Engineer: A lysine on one strand of the target meets both a glutamate and a tyrosine from our starting nanobody. The target is pyrimidine/purine nucleoside phosphorylase: MSQFENVTIIKKANVYYDGKVTSRSILFQDGSKKTLGILMPGQYDFGTDEKEIMEILDGELLVKLPGQEVWSEIKGGQSFEVPAKSRFQMDVKKISDYCCSYIQNS

The nanobody, numbered sequentially rather than by an antibody scheme, starts as: EVQLVESGGGLVQPGGSLRLSCAASGYTDDINETGWYRQAPGKGREFVAAIYGEDVTNYADSVKGRFTISRDNSKNTVYLQMNSLRAEDTAVYYCAAAGRDRPGEKYWGQGTQVTVSS

Computed backbone of the complex, before any changes:
Amino acid sequence: MSQFENVTIIKKANVYYDGKVTSRSILFQDGSKKTLGILMPGQYDFGTDEKEIMEILDGELLVKLPGQEVWSEIKGGQSFEVPAKSRFQMDVKKISDYCCSYIQNS
Amino acid sequence: EVQLVESGGGLVQPGGSLRLSCAASGYTDDINETGWYRQAPGKGREFVAAIYGEDVTNYADSVKGRFTISRDNSKNTVYLQMNSLRAEDTAVYYCAAAGRDRPGEKYWGQGTQVTVSS
Repeated sequence: MSQFENVTIIKKANVYYDGKVTSRSILFQDGSKKTLGILMPGQYDFGTDEKEIMEILDGELLVKLPGQEVWSEIKGGQSFEVPAKSRFQMDVKKISDYCCSYIQNS
Repeated sequence: EVQLVESGGGLVQPGGSLRLSCAASGYTDDINETGWYRQAPGKGREFVAAIYGEDVTNYADSVKGRFTISRDNSKNTVYLQMNSLRAEDTAVYYCAAAGRDRPGEKYWGQGTQVTVSS
């Protein structure tokens, strides 16, 4: 889907790594949450509590997922999953536009 | 760096009410999301309710109209008022908080038991 309808947007942004990674939280009527954001080129380490689906809408990065020794290439139009309660690393090569979905047990 | 302490759990009859409290301490300046999750025996942890910023709230469908989340900034405390309780609300309830600088990582409390039983 290229758009969200009937959502609440939290106006104040989330800001990480001195502004190199940003997002805004999007709340859905069913209680679920996603974030939309930008990744500037750079290297980042993020943790998870919930399982995440990272959709890269545009851009290019390498991702190192939990338990993997190698980096996988992700380009615009591709996505990857990160297990709950884990950590992953990204090496962002081009400015990347992303949507993160937080997968709750239900 | 942030500690969360839940209180207010207990045993209650169906149709009854409880108010849970989540007191936050430590460096809380960046906390902009505080919520409640629950875990029933044999099930995964599920979202219940959250409050974002000062007063934007979000609820799971299963609790809408029965539960109300609120906060008292003067006490760094978030409340969950649970009304019209049902047997299926029985669970350990956990408070969780997230900062604007830590997307996807939350601070968690130790949990408080809520039991709805005749």

How does it sit?

Analyst: That lysine, target K33, forms a salt bridge with binder E33 in CDR1. CDR2 covers target I10 and L27, while CDR3 reaches from target K12 and Y16 to D49 and E50. All structures here are computed, and each outcome is inferred from how a model rates the interface, not measured.

Engineer: What about D29S+Y52F? Binder D29 in CDR1 has no stable contact, and Y52 in CDR2 rests on target I10, L27 and K33.

Analyst: The design is about level with the start in silico, so neither substitution is kept. S29 makes no lasting contact either, and F52 touches the same three residues as the tyrosine. The hydroxyl seems dispensable on this largely greasy patch.

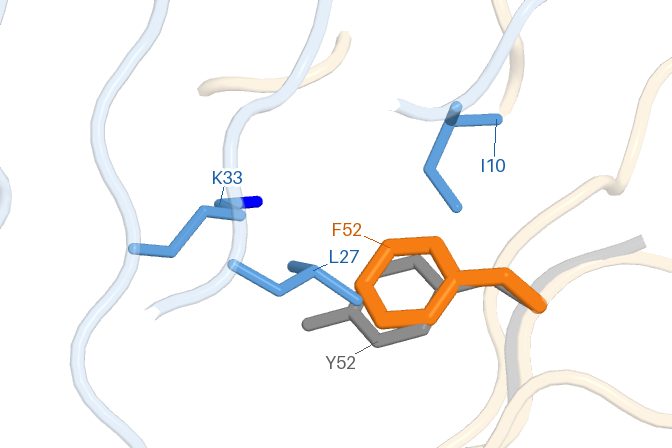
Y52F beside target I10, L27 and K33, with the old side chain gray, the new one orange and target residues blue. Here and below, any dashes link polar atoms that lie close in one sampled model; the text follows the consensus of the predictions, so the two can differ.

Engineer: And K106Y? That CDR3 lysine pairs with target E50, and its backbone hydrogen-bonds to target D49.

Analyst: It outperforms the start in silico and becomes the current lead. Y106 gives up the salt bridge but keeps the backbone bond, lies against target D49 and hydrogen-bonds to target K33. A neutral, polar ring may suit a spot flanked by both charges better than a lysine does.

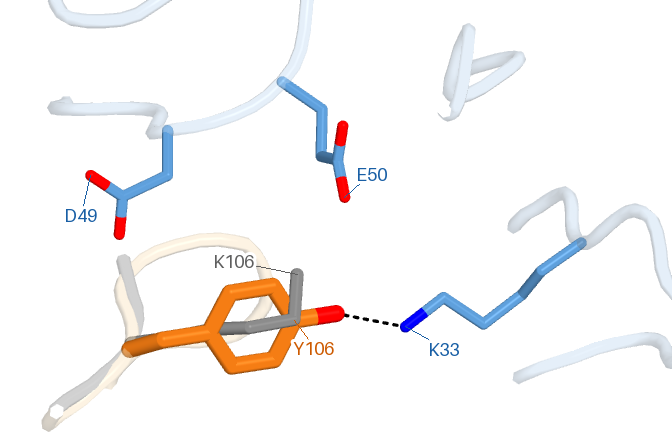
K106Y with target K33, D49 and E50.

Engineer: How does Y52G+R100T fare? Binder Y52 covers the I10 and L27 patch. R100 in CDR3 lies along target K12 and hydrogen-bonds to the backbone of A13 and V15.

Analyst: It underperforms the current lead in silico by a wide margin. The model cannot place it reliably, so there are no new contacts to read. Losing the ring or shortening the arginine could each remove an anchor, and this design cannot separate them.

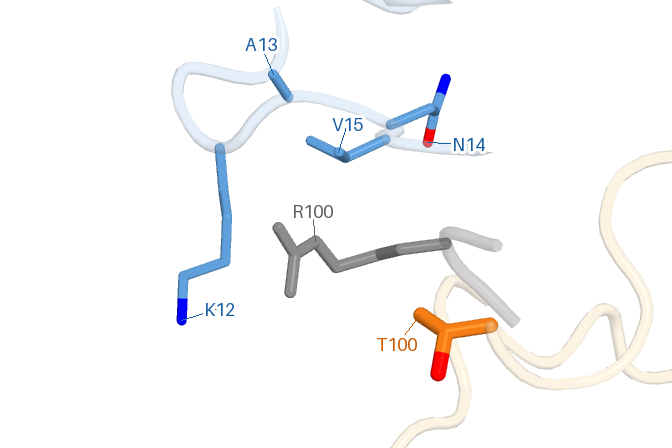
R100T laid onto the earlier design's pose, with target K12, A13, N14 and V15.

Engineer: Take N58R+P103R. Binder N58 in CDR2 touches target L27 and G31, bonding to the G31 backbone. P103 in CDR3 sits against target N14 and Y16.

Analyst: This pair outperforms the current lead in silico and replaces it. R103 lies against target Y16 and F46 and forms a salt bridge with E52. Aromatic rings beside an acid are a natural setting for arginine. R58 keeps the asparagine's contacts but brings its positive charge near target K33. Position 103 looks the likelier source of the gain, though the two arrive together.

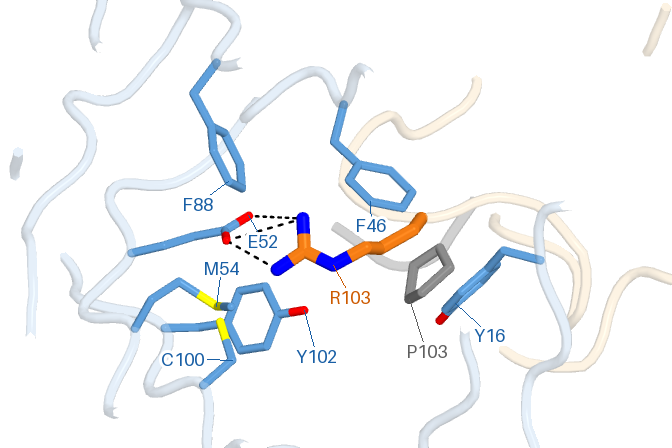
P103R among target Y16, F46, E52, M54, F88, C100 and Y102.

Engineer: What does T34V do? This CDR1 threonine has no persistent contact with the target.

Analyst: In silico it makes little difference, and the threonine stays. The valine, similar in size, also stays off the target. Hydrogen bonds from binder R100 to target A13 and from binder Y106 to target E50 drop out without evident cost.

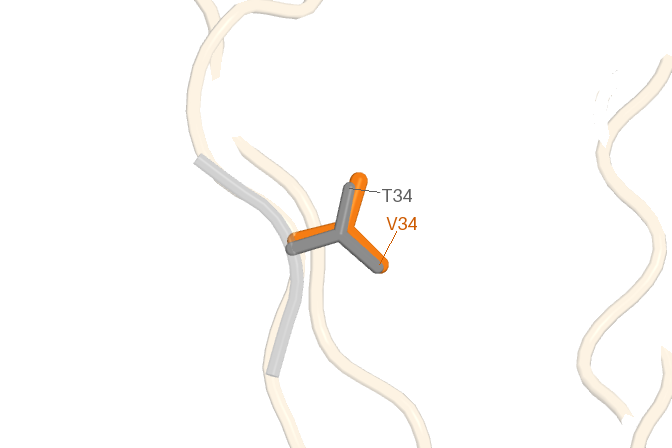
T34V, with no target residue close enough to be drawn.

Engineer: And G104W? This CDR3 glycine makes a backbone-to-backbone hydrogen bond with target D49.

Analyst: The design underperforms heavily in silico. The tryptophan does reach target Y16, F46, E52, M54 and Y98, even hydrogen-bonding to E52. But the backbone bond to D49 goes, and binder R103 loses both F46 and its salt bridge. The ring appears to displace the arginine, and its own contacts do not compensate.

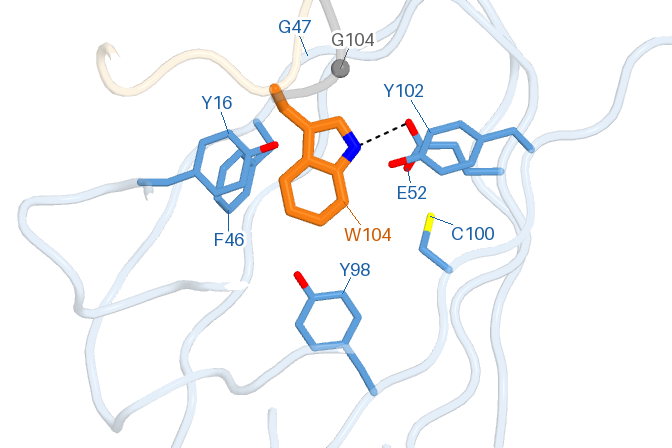
G104W with target Y16, F46, G47, E52, Y98, C100 and Y102.

Engineer: Consider R58T+A98K. Binder R58 touches target L27, G31 and K33 and bonds to the G31 backbone. A98 in CDR3 has no regular partner.

Analyst: In silico it outperforms the current lead, so both substitutions carry forward. T58 only grazes target L27, F28 and G31, while framework F47 regains contact with target G31 and pairs backbones with Q104. Removing the arginine may ease repulsion with target K33, yet K98 puts a new positive charge near that same lysine. The contacts do not fully explain the gain, and neither substitution can claim it alone.

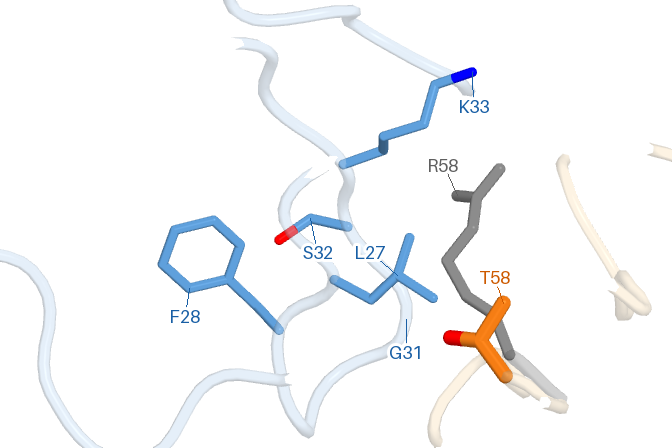
R58T beside target L27, F28, G31, S32 and K33.

Engineer: What about E33Y+R100K? Binder E33 holds the salt bridge to target K33, and R100 runs along target K12, A13 and V15.

Analyst: That design underperforms badly in silico. Y33 finds no stable partner, and K100 merely brushes target V15 and Y16, so keeping the charge does not preserve the arginine's contacts. In the framework, Y37 loses a hydrogen bond to target E50, and F47 its backbone bond to Q104. Either substitution could be responsible.

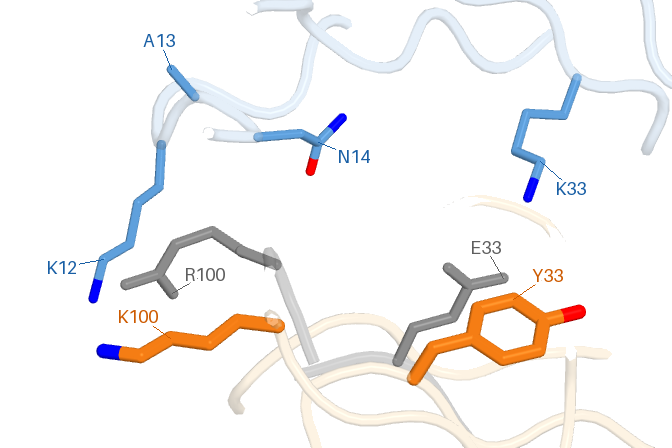
R100K and E33Y with target K12, A13, N14 and K33.

Engineer: Then E33D alone, at that same bridge to target K33?

Analyst: It also underperforms the current lead by a large margin in silico. The aspartate hardly reaches the lysine, and binder Y37 and F47 lose those same bonds. With the charge unchanged and the side chain one carbon shorter, reach seems to be what matters.

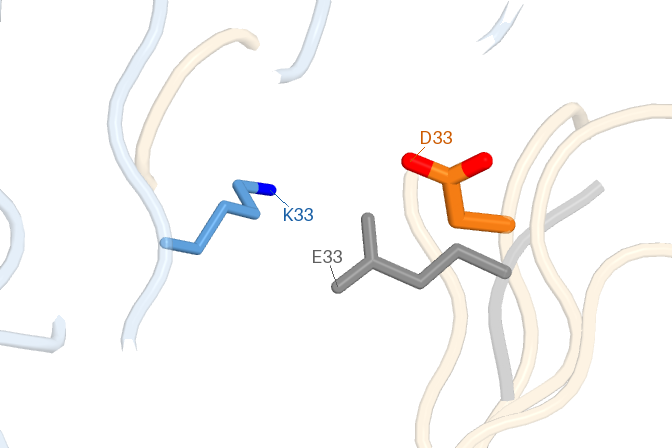
E33D beside target K33.

Engineer: How about G104L, at the binder glycine whose backbone bonds to target D49?

Analyst: The leucine design underperforms severely in silico, with no dependable pose. Given the tryptophan result too, the loop probably has little room for a bulky side chain here, or needs a backbone shape that glycine adopts most easily.

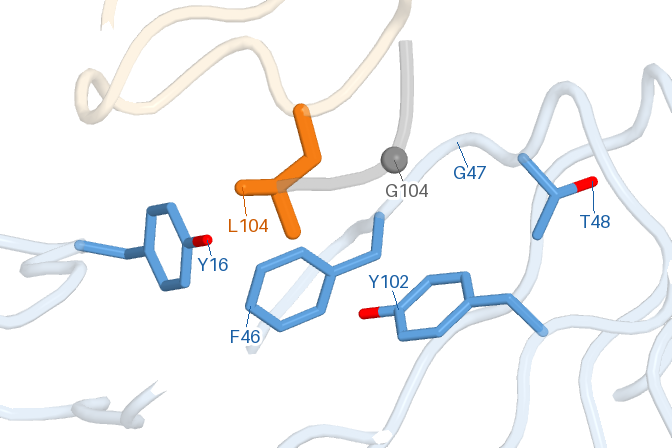
G104L with target Y16, F46, G47, T48 and Y102.

Engineer: And Y59L? This CDR2 tyrosine pairs its backbone with that of target G31.

Analyst: It roughly matches the current lead in silico and is not adopted. L59 only skims target D30 and G31. The backbone bond no longer appears, which suggests that neither it nor the ring is essential.

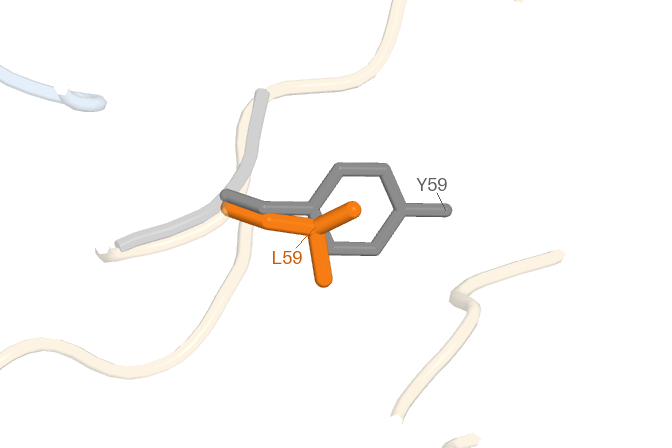
Y59L, with no target residue close enough to be drawn.

Engineer: What happens with D101G+R103P in CDR3? Binder D101 lightly touches target V15 and Y16. R103 lies on target Y16 and F46 and pairs with E52.

Analyst: In silico, this one underperforms sharply. G101 is as peripheral as the aspartate. P103 still touches both rings but cannot form the salt bridge, and the framework bonds to target E50 and Q104 disappear. I suspect the proline, although the glycine could also loosen the loop.

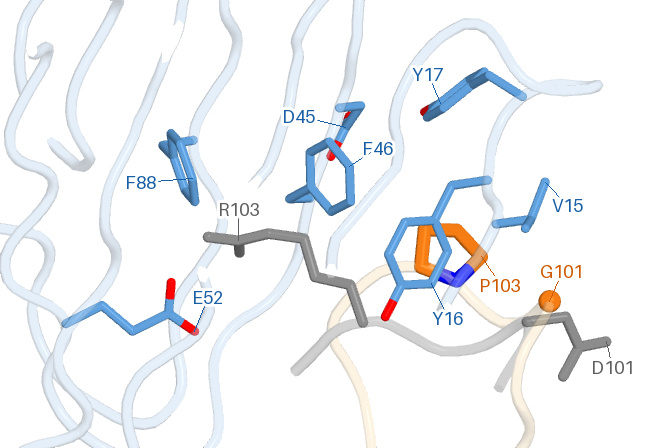
R103P and D101G with target V15, Y16, Y17, D45, F46, E52 and F88.

Engineer: What of D101E, at that light contact with target V15 and Y16?

Analyst: There is no clear change in silico, so the aspartate remains. The glutamate just brushes the same two residues. Extra length probably matters little where the acid has no charged partner on the target.

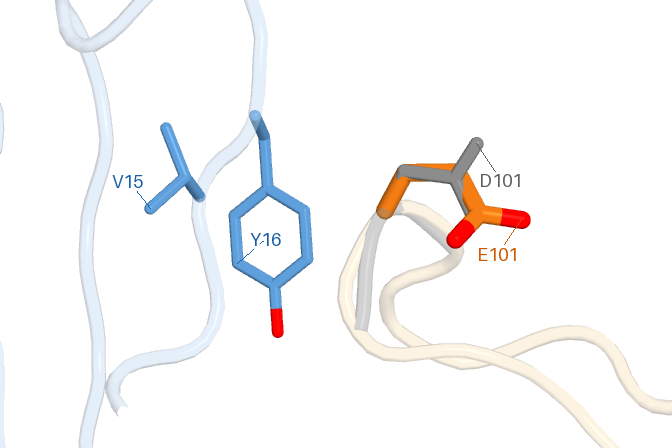
D101E beside target V15 and Y16.

Engineer: And R103P by itself, replacing the arginine that meets target Y16, F46 and E52?

Analyst: It strongly underperforms the current lead in silico. The proline touches target Y16, Y17 and F46 and gains a backbone bond with G47, but the E52 bridge and the two framework bonds are lost. This isolates position 103: the arginine matters in this background, probably because it reaches the acid as well as the rings.

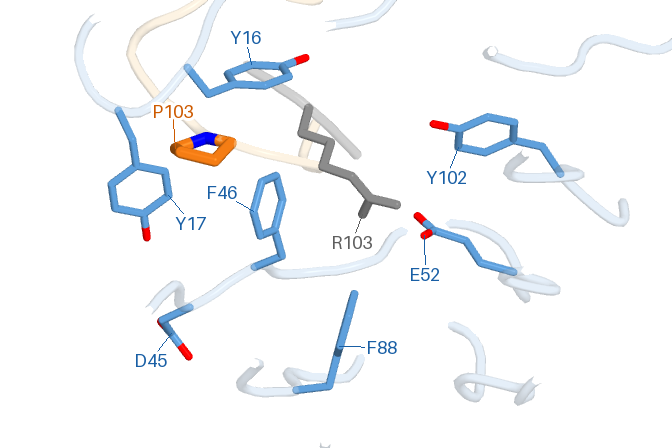
R103P with target Y16, Y17, D45, F46, E52, F88 and Y102.

Engineer: How does Y52D+R102Y do? Binder Y52 rests on target I10 and L27, while R102 in CDR3 only grazes target Y16.

Analyst: It underperforms by a long way in silico, and the model settles on no convincing arrangement. A carboxylate should be a poor match for two hydrocarbon side chains, but the tyrosine at 102 may contribute too.

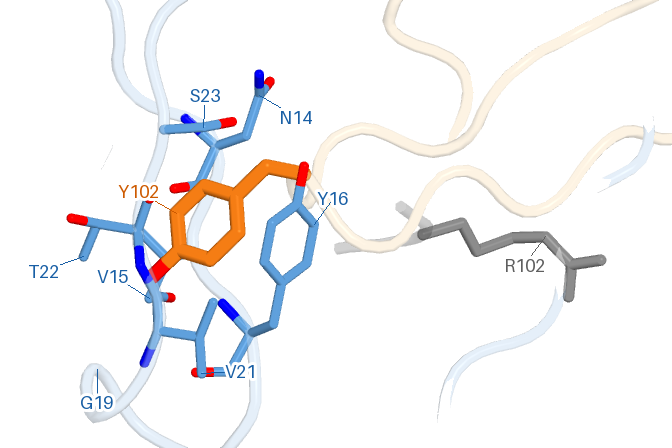
R102Y laid onto the earlier design's pose, with target N14, V15, Y16, G19, V21, T22 and S23.

Engineer: And R102F+R103I? Binder R102 has that faint contact with target Y16, and R103 has the two rings and the E52 bridge.

Analyst: Again the design underperforms greatly in silico, without a trustworthy pose. Isoleucine cannot pair with target E52, which fits the proline result. The phenylalanine's share is unknown, since position 102 has not changed on its own.

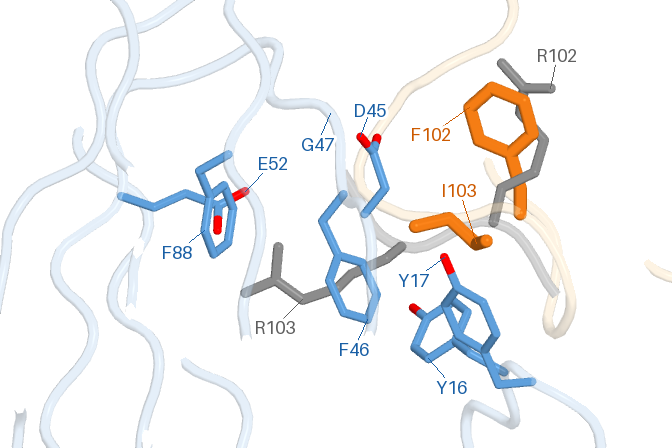
R103I and R102F with target Y16, Y17, D45, F46, G47, E52 and F88.

Engineer: What about R100Y+Y106K? Binder R100 touches target K12, despite their like charges, and bonds to the backbone of A13 and V15. Y106 hydrogen-bonds to target K33 and, through its backbone, to D49.

Analyst: It underperforms in silico, plainly but not drastically. Y100 lies against target K12 and N14 and keeps the V15 backbone bond, though not the bond to A13. K106 recovers the bridge to target E50 but gives up K33, and binder Y37 loses its bond to E50. Undoing the earlier gain at 106 could explain the drop, so the tyrosine's own effect at 100 is unclear.

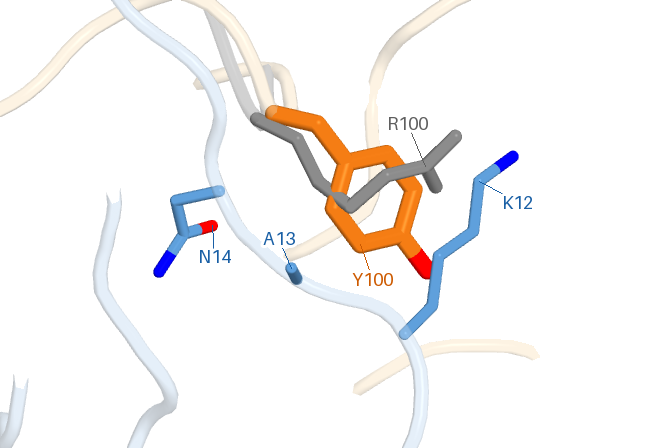
R100Y beside target K12, A13 and N14.

Engineer: Which design comes out best overall?

Analyst: The one carrying N58T+A98K+P103R+K106Y relative to the start. It far outperforms the starting nanobody in silico, with a confidently predicted interface, though real binding is unknown. Its sequence is: EVQLVESGGGLVQPGGSLRLSCAASGYTDDINETGWYRQAPGKGREFVAAIYGEDVTTYADSVKGRFTISRDNSKNTVYLQMNSLRAEDTAVYYCAAKGRDRRGEYYWGQGTQVTVSS

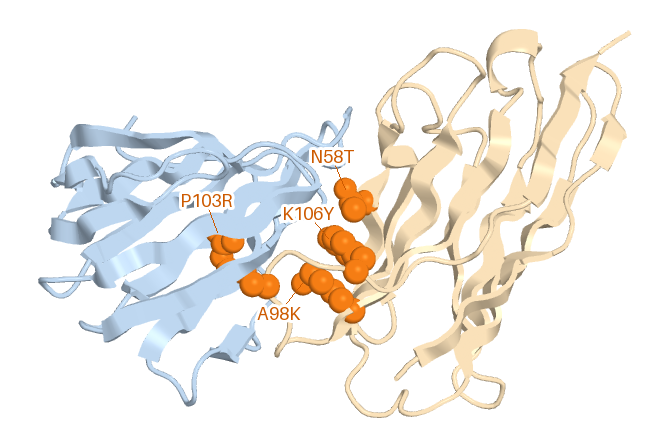
The whole final complex, with the target pale blue, the binder pale orange and side chains that differ from the start as orange spheres.

Engineer: So what does this target want from a binder?

Analyst: The predictions favor a glutamate at binder position 33, long enough to reach target K33, and an arginine at 103 that meets target Y16, F46 and E52. They favor glycine at 104, its backbone bonded to target D49, and tyrosine over lysine at 106. An aromatic ring at 52 over target I10 and L27, and arginine at 100 along target K12 to V15, also look worth keeping, though that evidence comes from paired substitutions. T58 and K98 are supported only together.

Binder positions 29, 34, 59 and 101 tolerate some change. The predictions argue against shortening the acid at 33, putting proline at 103 or adding bulk at 104, and less directly against stripping the ring from 52.